# Tuning a nanobody against a Carnobacterium UPF0145 protein

The target is UPF0145 protein SAMN05878443_0953, from Carnobacterium.

Target sequence: MIVTTTESIENFGISSYEGIVFGEVISGINLVKDNDAGLLNKIDERYQKYENILSDSRGVVLEEMKLKAAELGADAIVGVKMDYETLGSDNGMIIVTCSGTAVKVKTFM

Starting nanobody, numbered sequentially along the chain: EVQLVESGGGLVQAGGSLRLSCVASGIISSDALLAWYRQPPGNERDWVATIGYYRSRSADSVKGRFTVSRDNAKNTLYLQMNSLEPEDTATYYCWDWDRLIWGQGTLVTVSS

Computed backbone of the complex, before any changes:
Amino acid sequence: MIVTTTESIENFGISSYEGIVFGEVISGINLVKDNDAGLLNKIDERYQKYENILSDSRGVVLEEMKLKAAELGADAIVGVKMDYETLGSDNGMIIVTCSGTAVKVKTFM
Amino acid sequence: EVQLVESGGGLVQAGGSLRLSCVASGIISSDALLAWYRQPPGNERDWVATIGYYRSRSADSVKGRFTVSRDNAKNTLYLQMNSLEPEDTATYYCWDWDRLIWGQGTLVTVSS
Repeated sequence: MIVTTTESIENFGISSYEGIVFGEVISGINLVKDNDAGLLNKIDERYQKYENILSDSRGVVLEEMKLKAAELGADAIVGVKMDYETLGSDNGMIIVTCSGTAVKVKTFM
Repeated sequence: EVQLVESGGGLVQAGGSLRLSCVASGIISSDALLAWYRQPPGNERDWVATIGYYRSRSADSVKGRFTVSRDNAKNTLYLQMNSLEPEDTATYYCWDWDRLIWGQGTLVTVSS
């Protein structure tokens, strides 16, 4: 399944519009407060944990969007947009959302 | 190059269970979308279920009765079918959304 941020797919025409599809996930990013003495010694591991949460969150929302598009009988998603927001009074959560237009495509050939 | 081979189909009485398998001849990426479809006799191919790395979705007609799963170490997709009804009679196909390939199908016949 082709998934793109562009409104069109090179060498393909849109044959039908199946609907708007979404993906969203809320993940905890409350980093355990390390003891002050330990924080600096583990900063690379802490960044890696943040990057993993973000990477997994993107994977989940993109997959959910593709699952919904497949259910609609689409073979591509165009105009994909990702959004990231912090939530909660202490910004201890992240919401990752995406949206796109599920379409059927055909080659110009 | 990669081929999908379904198995586990057969004749079963209504209310029975079957487990279908779809084995790939090569490595399937763990994040690949894999699906089950079915084609009832004389009808078009219908979506049954799709599974990704994180989640799965199923058609309303099979929810609570069918469970899709995968074993990435074995390059195998499964469909556990419980509480089978005569309307479930079809040839069942696996589909790889990334490679755009179909399996050859396995026939399931549910007798009343």

All structures and binding effects described here are predicted by computer, and none has been measured in a laboratory.

## CDR1 and CDR2 along the target's helix

What happens when Tyr53Leu replaces an aromatic ring in the binder's CDR2 with a branched aliphatic side chain?

Prediction: The modelled interaction stays about the same, and the starting design remains the baseline. Tyrosine and leucine both hydrogen-bond to target Glu63 through their backbone, which probably explains why the ring can go.

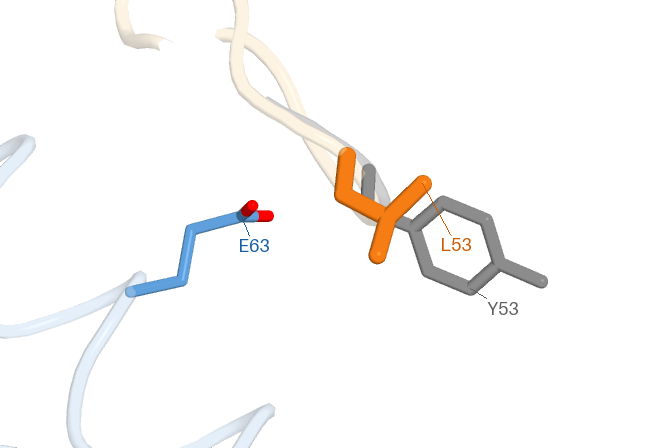
Tyr53Leu beside target Glu63, with the old side chain in gray, the new one in orange and the target's residues in blue. Each close-up shows one of several predicted models, with close polar atoms joined by dashes; some don't hold up in repeat predictions, and the text doesn't count them.

How does the binder respond to Leu33Gln, which puts a polar amide in CDR1?

Prediction: The modelled interaction gets much weaker, so leucine stays. Binder Leu33 rests against Lys66 and Leu67 on the target's helix, whereas the mutant cannot be placed reliably on the target. An amide is likely a poor partner for the hydrocarbon parts of those two side chains.

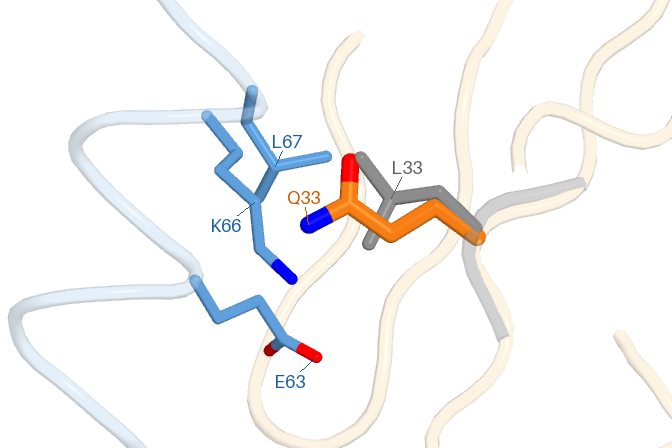
Leu33Gln overlaid on the baseline pose, with target Glu63, Lys66 and Leu67.

What follows from removing a hydroxyl group in CDR2 with Tyr54Phe?

Prediction: Little changes in the strength of the modelled interaction, and the mutation is not kept. Like tyrosine, phenylalanine lies against target Gly59, Val60 and Glu63 and makes a backbone hydrogen bond to Glu63. Binder Trp97 also picks up a contact with target Ala74. The hydroxyl appears dispensable.

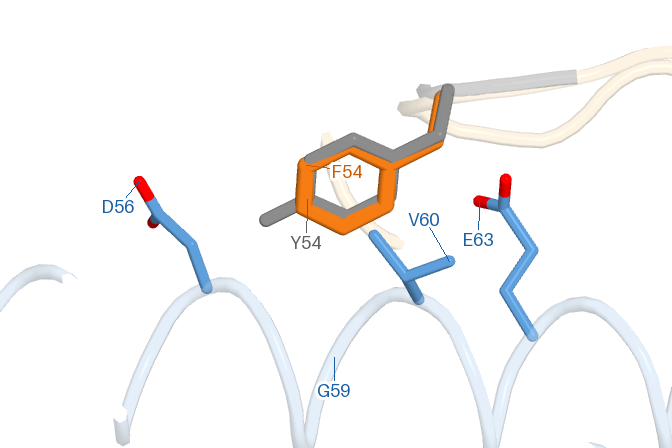
Tyr54Phe with target Asp56, Gly59, Val60 and Glu63.

Arg55Gly removes a positively charged side chain from CDR2. What is the effect?

Prediction: The modelled interaction gets stronger, and this mutant becomes the baseline. Glycine keeps the backbone hydrogen bond to target Glu63 but gives up arginine's salt bridge to target Glu64. Binder Arg57 also loses its bridge to Glu64 and comes near the like charge of target Lys68. These contacts do not explain the gain; perhaps glycine lets the loop turn with less strain.

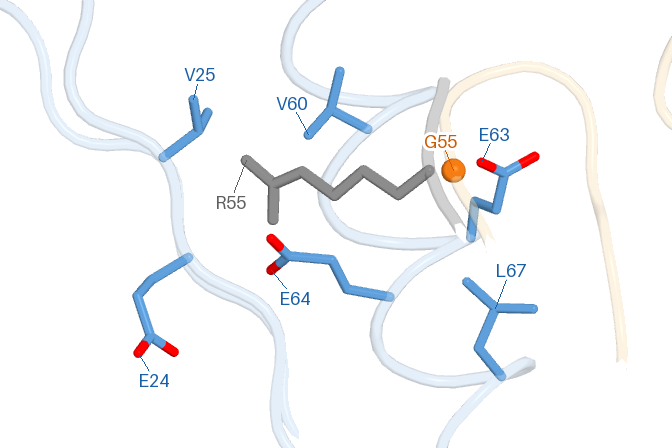
Arg55Gly with target residues including Val60, Glu63, Glu64 and Leu67.

## CDR3 at the target's N-terminus

How does a smaller aromatic side chain fare in CDR3, with Trp97Phe?

Prediction: It strengthens the modelled interaction and joins Arg55Gly in the baseline. Tryptophan contacts target Met1, Ala70 and Ala74. Phenylalanine keeps the first two contacts, along with the hydrogen bond between its backbone and that of Met1. Since no contact is added, an easier fit for the smaller ring is only a possible explanation.

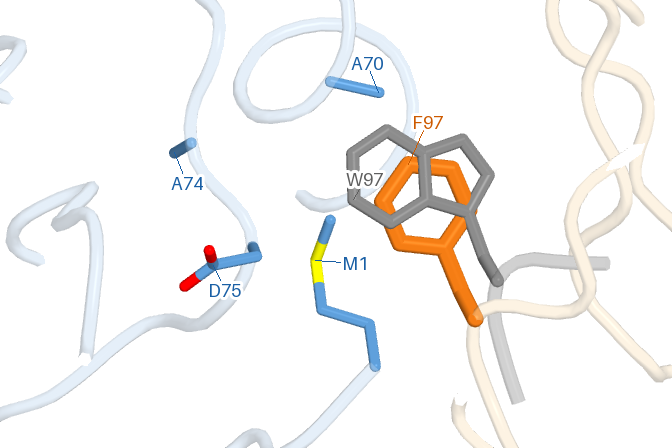
Trp97Phe with target Met1, Ala70, Ala74 and Asp75.

## Side chains and backbone in the binding loops

What does Tyr54Asn do, exchanging a CDR2 ring for a short amide?

Prediction: A much weaker modelled interaction results, and tyrosine is retained. The binder's tyrosine covers target Gly59, Val60 and Glu63, while the mutant has no dependable binding pose. Glycine leaves a flat spot on a helix, which a ring may cover far better than asparagine can.

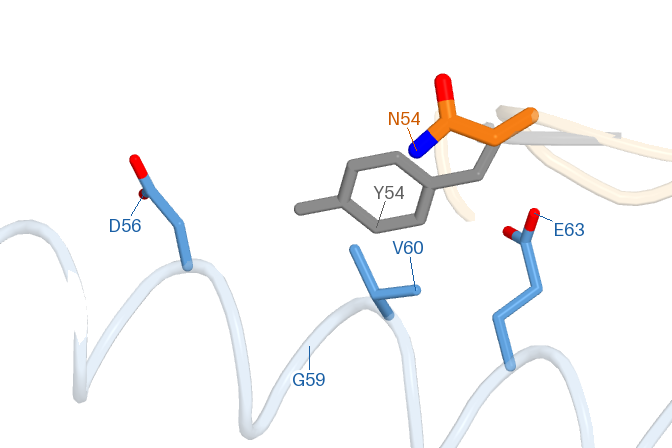
Tyr54Asn with target Asp56, Gly59, Val60 and Glu63.

And if Arg57Gly removes a long, charged side chain farther along CDR2?

Prediction: The modelled interaction holds roughly steady, and the baseline keeps arginine. Binder Arg57 runs along target Leu67 and Lys68 and forms a salt bridge with target Glu71. Glycine only grazes Leu67, and binder Leu33 also loses its packing there. The arginine's contacts seem to bring little net benefit, possibly because ordering a flexible, charged side chain has its own cost.

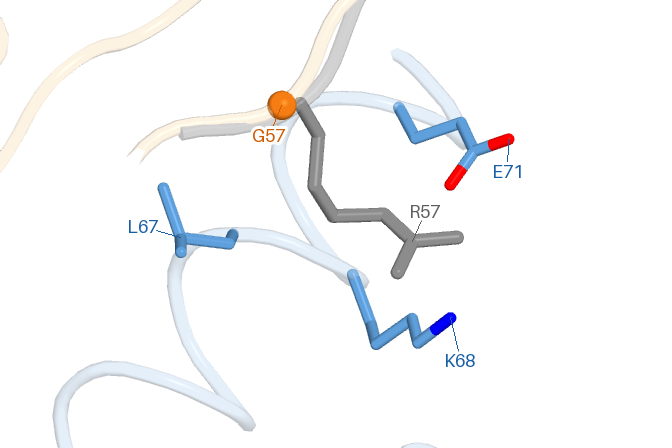
Arg57Gly with target Leu67, Lys68 and Glu71.

Gly52Gln adds a side chain in CDR2 where there was none. How does the mutant compare?

Prediction: Its modelled interaction is far weaker, so glycine remains. Binder Gly52 makes only glancing contact with target Glu63 and Leu67, and the mutant's placement is uncertain. Glutamine may crowd the helix or distort the loop, though the contacts cannot settle this.

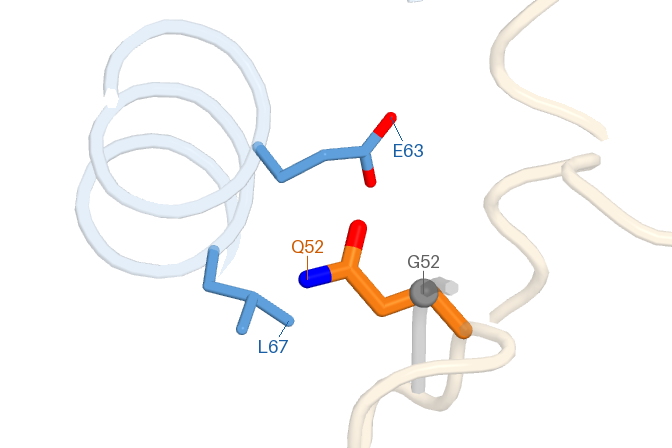
Gly52Gln beside target Glu63 and Leu67.

What comes of placing proline in CDR3 with Asp98Pro?

Prediction: The modelled interaction weakens sharply, and the mutation is dropped. Binder Asp98 hydrogen-bonds to the backbone of target Met1, but no trustworthy pose emerges with proline. Proline lacks both a polar side chain and a backbone NH, and its ring restricts the chain. It plausibly removes that bond and disturbs the binder's neighboring Phe97.

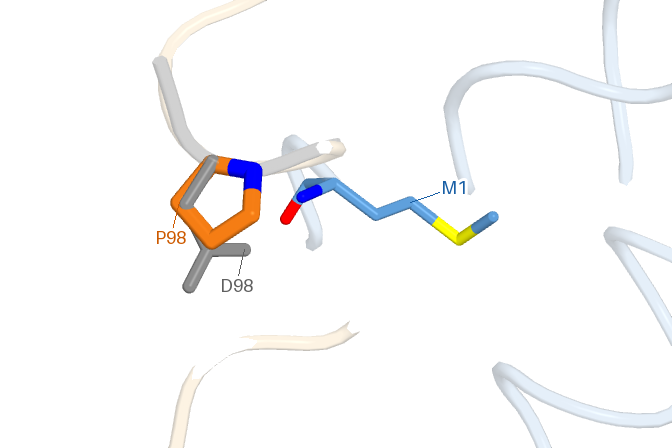
Asp98Pro overlaid on the baseline pose, beside target Met1.

How does Tyr54Trp, a larger aromatic side chain in CDR2, affect binding?

Prediction: It makes the modelled interaction much weaker, leaving the baseline as it is. Tyrosine's fit against target Gly59, Val60 and Glu63 gives way to a complex with no well-defined arrangement. Aromatic character alone is apparently insufficient, and tryptophan's fused rings may be too bulky here.

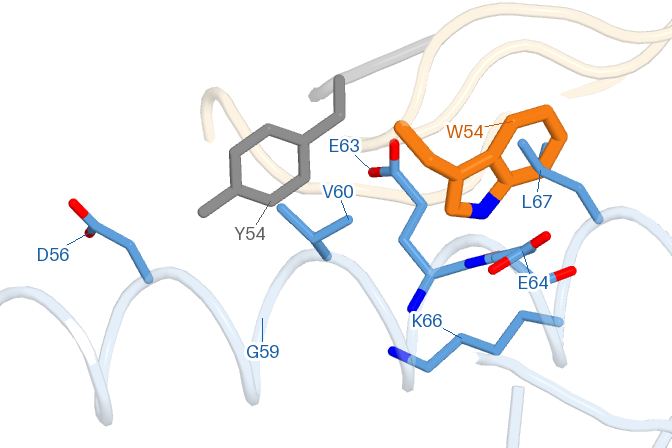
Tyr54Trp overlaid on the baseline pose, with target residues including Gly59, Val60 and Glu63.

Leu33Met keeps this CDR1 position hydrophobic but removes its branch. What happens?

Prediction: The modelled interaction gets weaker, and leucine is kept. In the current baseline, binder Leu33 touches target Met1, Lys66 and Leu67, whereas methionine retains only Lys66 and Leu67. Branching may help span the helix and the N-terminus. The loss is milder than with glutamine, suggesting that both hydrophobicity and shape count.

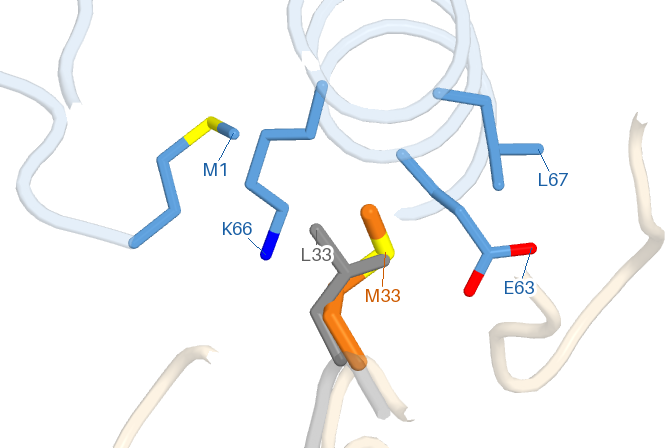
Leu33Met with target Met1, Glu63, Lys66 and Leu67.

What is the effect of Tyr54Gln, which gives CDR2 an amide one carbon longer than asparagine?

Prediction: This mutant has a weaker modelled interaction than the baseline and is set aside. Glutamine preserves the backbone hydrogen bond to target Glu63 but loses the ring's packing against Gly59, Val60 and Glu63. That packing therefore seems to matter in its own right.

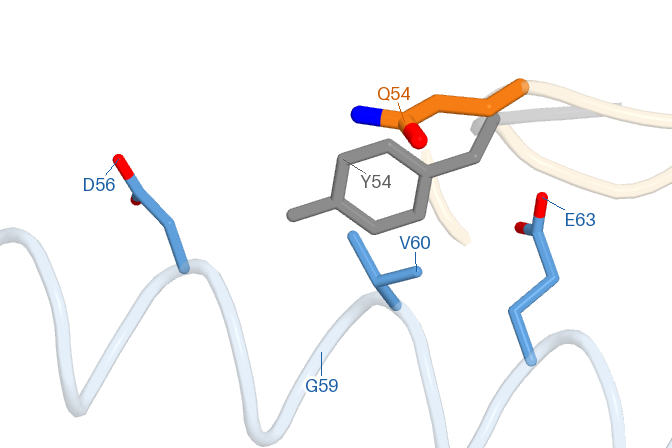
Tyr54Gln with target Asp56, Gly59, Val60 and Glu63.

How does the same position respond to a nonpolar, aliphatic side chain in Tyr54Leu?

Prediction: The modelled interaction becomes far weaker, so tyrosine stays. The mutant cannot be positioned with confidence, which suggests that leucine does not replace the flat ring against target Gly59, Val60 and Glu63. The contacts leave open why glutamine does less harm.

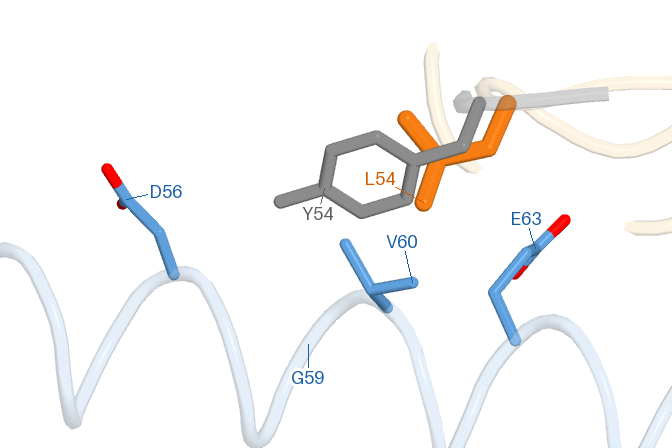
Tyr54Leu with target Asp56, Gly59, Val60 and Glu63.

What changes when Ser56Ala trims a small polar side chain in CDR2?

Prediction: The modelled interaction is essentially unchanged, and serine remains in the baseline. Both residues merely brush target Leu67, so the serine hydroxyl probably does little at the interface.

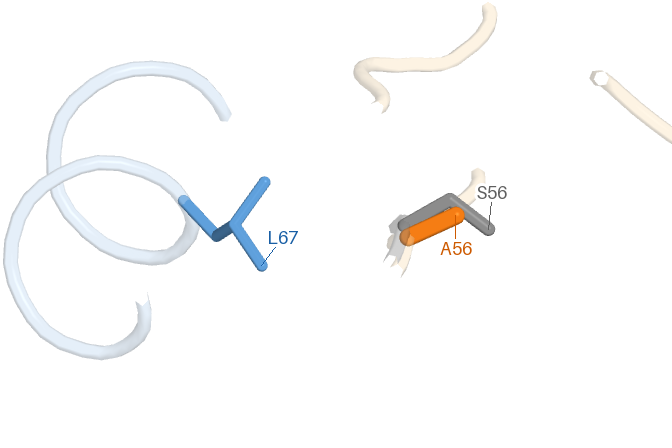
Ser56Ala beside target Leu67.

Leu100Tyr introduces a ring and a hydroxyl into CDR3. How does it fare?

Prediction: A stronger modelled interaction results, and the mutation is carried forward with Arg55Gly and Trp97Phe. Leucine has no consistent contact with the target. Tyrosine settles against target Ile2 and Asp75 and hydrogen-bonds to the backbone of each, while binder Phe97 gains packing against Asp75. The likely advantage is reach, with a rigid ring delivering a polar tip to the target's backbone.

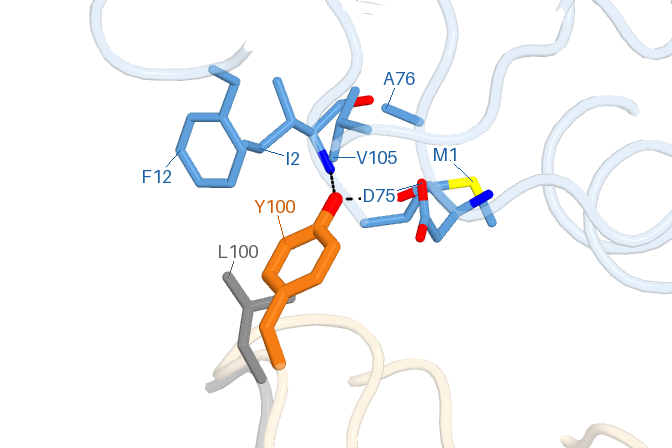
Leu100Tyr with target residues including Met1, Ile2, Asp75 and Ala76.

## CDR2 and the helix face

What happens with Ser56Phe, which adds a hydrophobic ring to CDR2?

Prediction: There is no clear shift in the modelled interaction, and the baseline stands. Phenylalanine, like serine, only skims target Leu67. The ring apparently finds no target surface to cover.

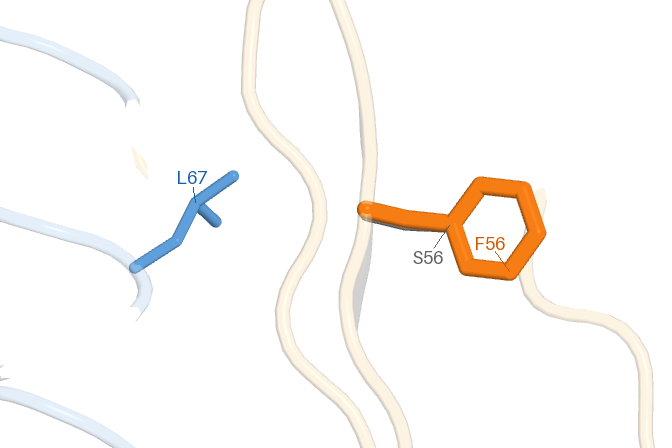
Ser56Phe beside target Leu67.

How does Thr50Ile, a larger and less polar branched residue in CDR2, compare?

Prediction: The modelled interaction weakens, so threonine is retained. Binder Thr50 sits against target Leu67 and Ala70, but isoleucine contacts only Leu67. Packing is also lost between binder Leu33 and target Leu67, and between binder Arg57 and target Lys68. The extra bulk may nudge these neighbors off the helix.

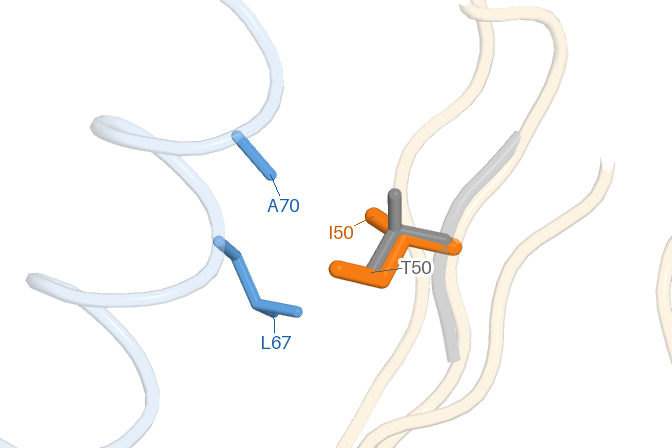
Thr50Ile with target Leu67 and Ala70.

What does the largest side chain do in CDR2, with Ser56Trp?

Prediction: It leaves the modelled interaction about where it was and is not adopted. Tryptophan has the same marginal contact with target Leu67 as serine. Together with the alanine and phenylalanine mutants, this suggests that the side chain points mostly away from the target.

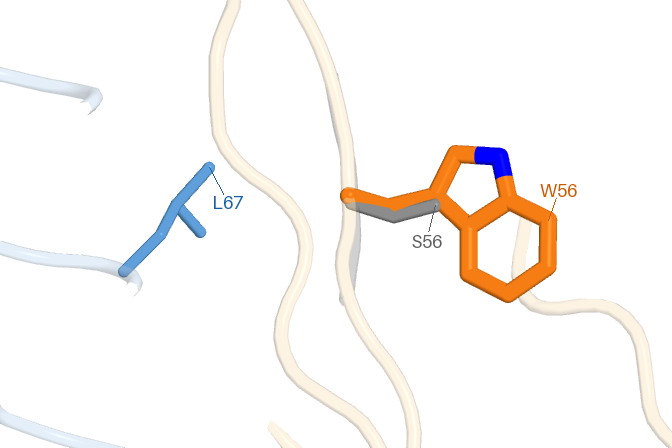
Ser56Trp beside target Leu67.

How does Tyr54Phe behave now that the baseline carries Arg55Gly, Trp97Phe and Leu100Tyr?

Prediction: The modelled interaction is again about equal, and tyrosine stays. Both residues pack against target Gly59, Val60 and Glu63 and keep the backbone hydrogen bond to Glu63. Across the mutants at this position, a single six-membered aromatic ring appears to be the important feature.

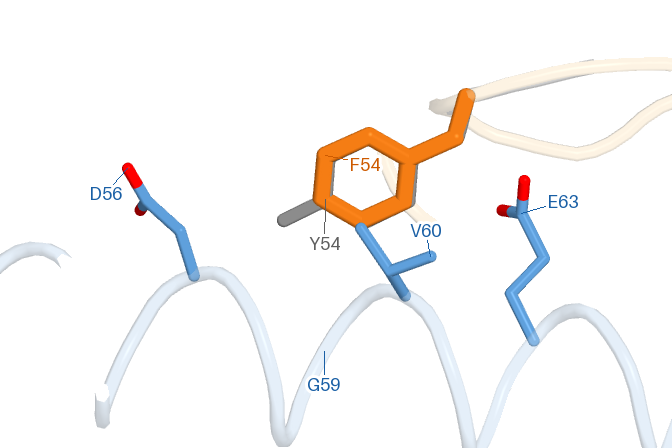
Tyr54Phe with target Asp56, Gly59, Val60 and Glu63.

## The whole interface

The best design combines Arg55Gly, Trp97Phe and Leu100Tyr, and its modelled interaction is much stronger than that of the starting nanobody.

Final sequence: EVQLVESGGGLVQAGGSLRLSCVASGIISSDALLAWYRQPPGNERDWVATIGYYGSRSADSVKGRFTVSRDNAKNTLYLQMNSLEPEDTATYYCWDFDRYIWGQGTLVTVSS

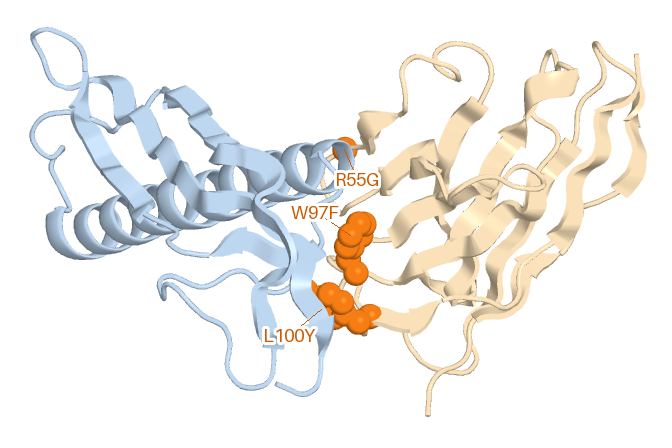
The final complex, with the target in pale blue, the binder in pale orange and the mutations Arg55Gly, Trp97Phe and Leu100Tyr as orange spheres.

The predictions favor a binder that fits the target's helix closely. That means tyrosine or phenylalanine at binder position 54 over target Gly59, Val60 and Glu63, leucine at 33 against target Met1, Lys66 and Leu67, and threonine at 50 against target Leu67 and Ala70. The backbone of binder residues 53 to 55 hydrogen-bonds to target Glu63, with glycine preferred at 52 and 55. The binder's framework Trp47 rests on target Glu71, though no mutant tests its importance.

Around the target's N-terminus, the predictions favor phenylalanine at binder position 97 and aspartate at 98, both bonded to the backbone of target Met1, and tyrosine at 100 to reach target Ile2 and Asp75. Binder positions 53, 56 and 57 tolerate the replacements tried, and salt bridges to the helix appear dispensable. The changes to avoid, as modelled, are glutamine or methionine at 33, isoleucine at 50, glutamine at 52, proline at 98, and losing or enlarging the ring at 54.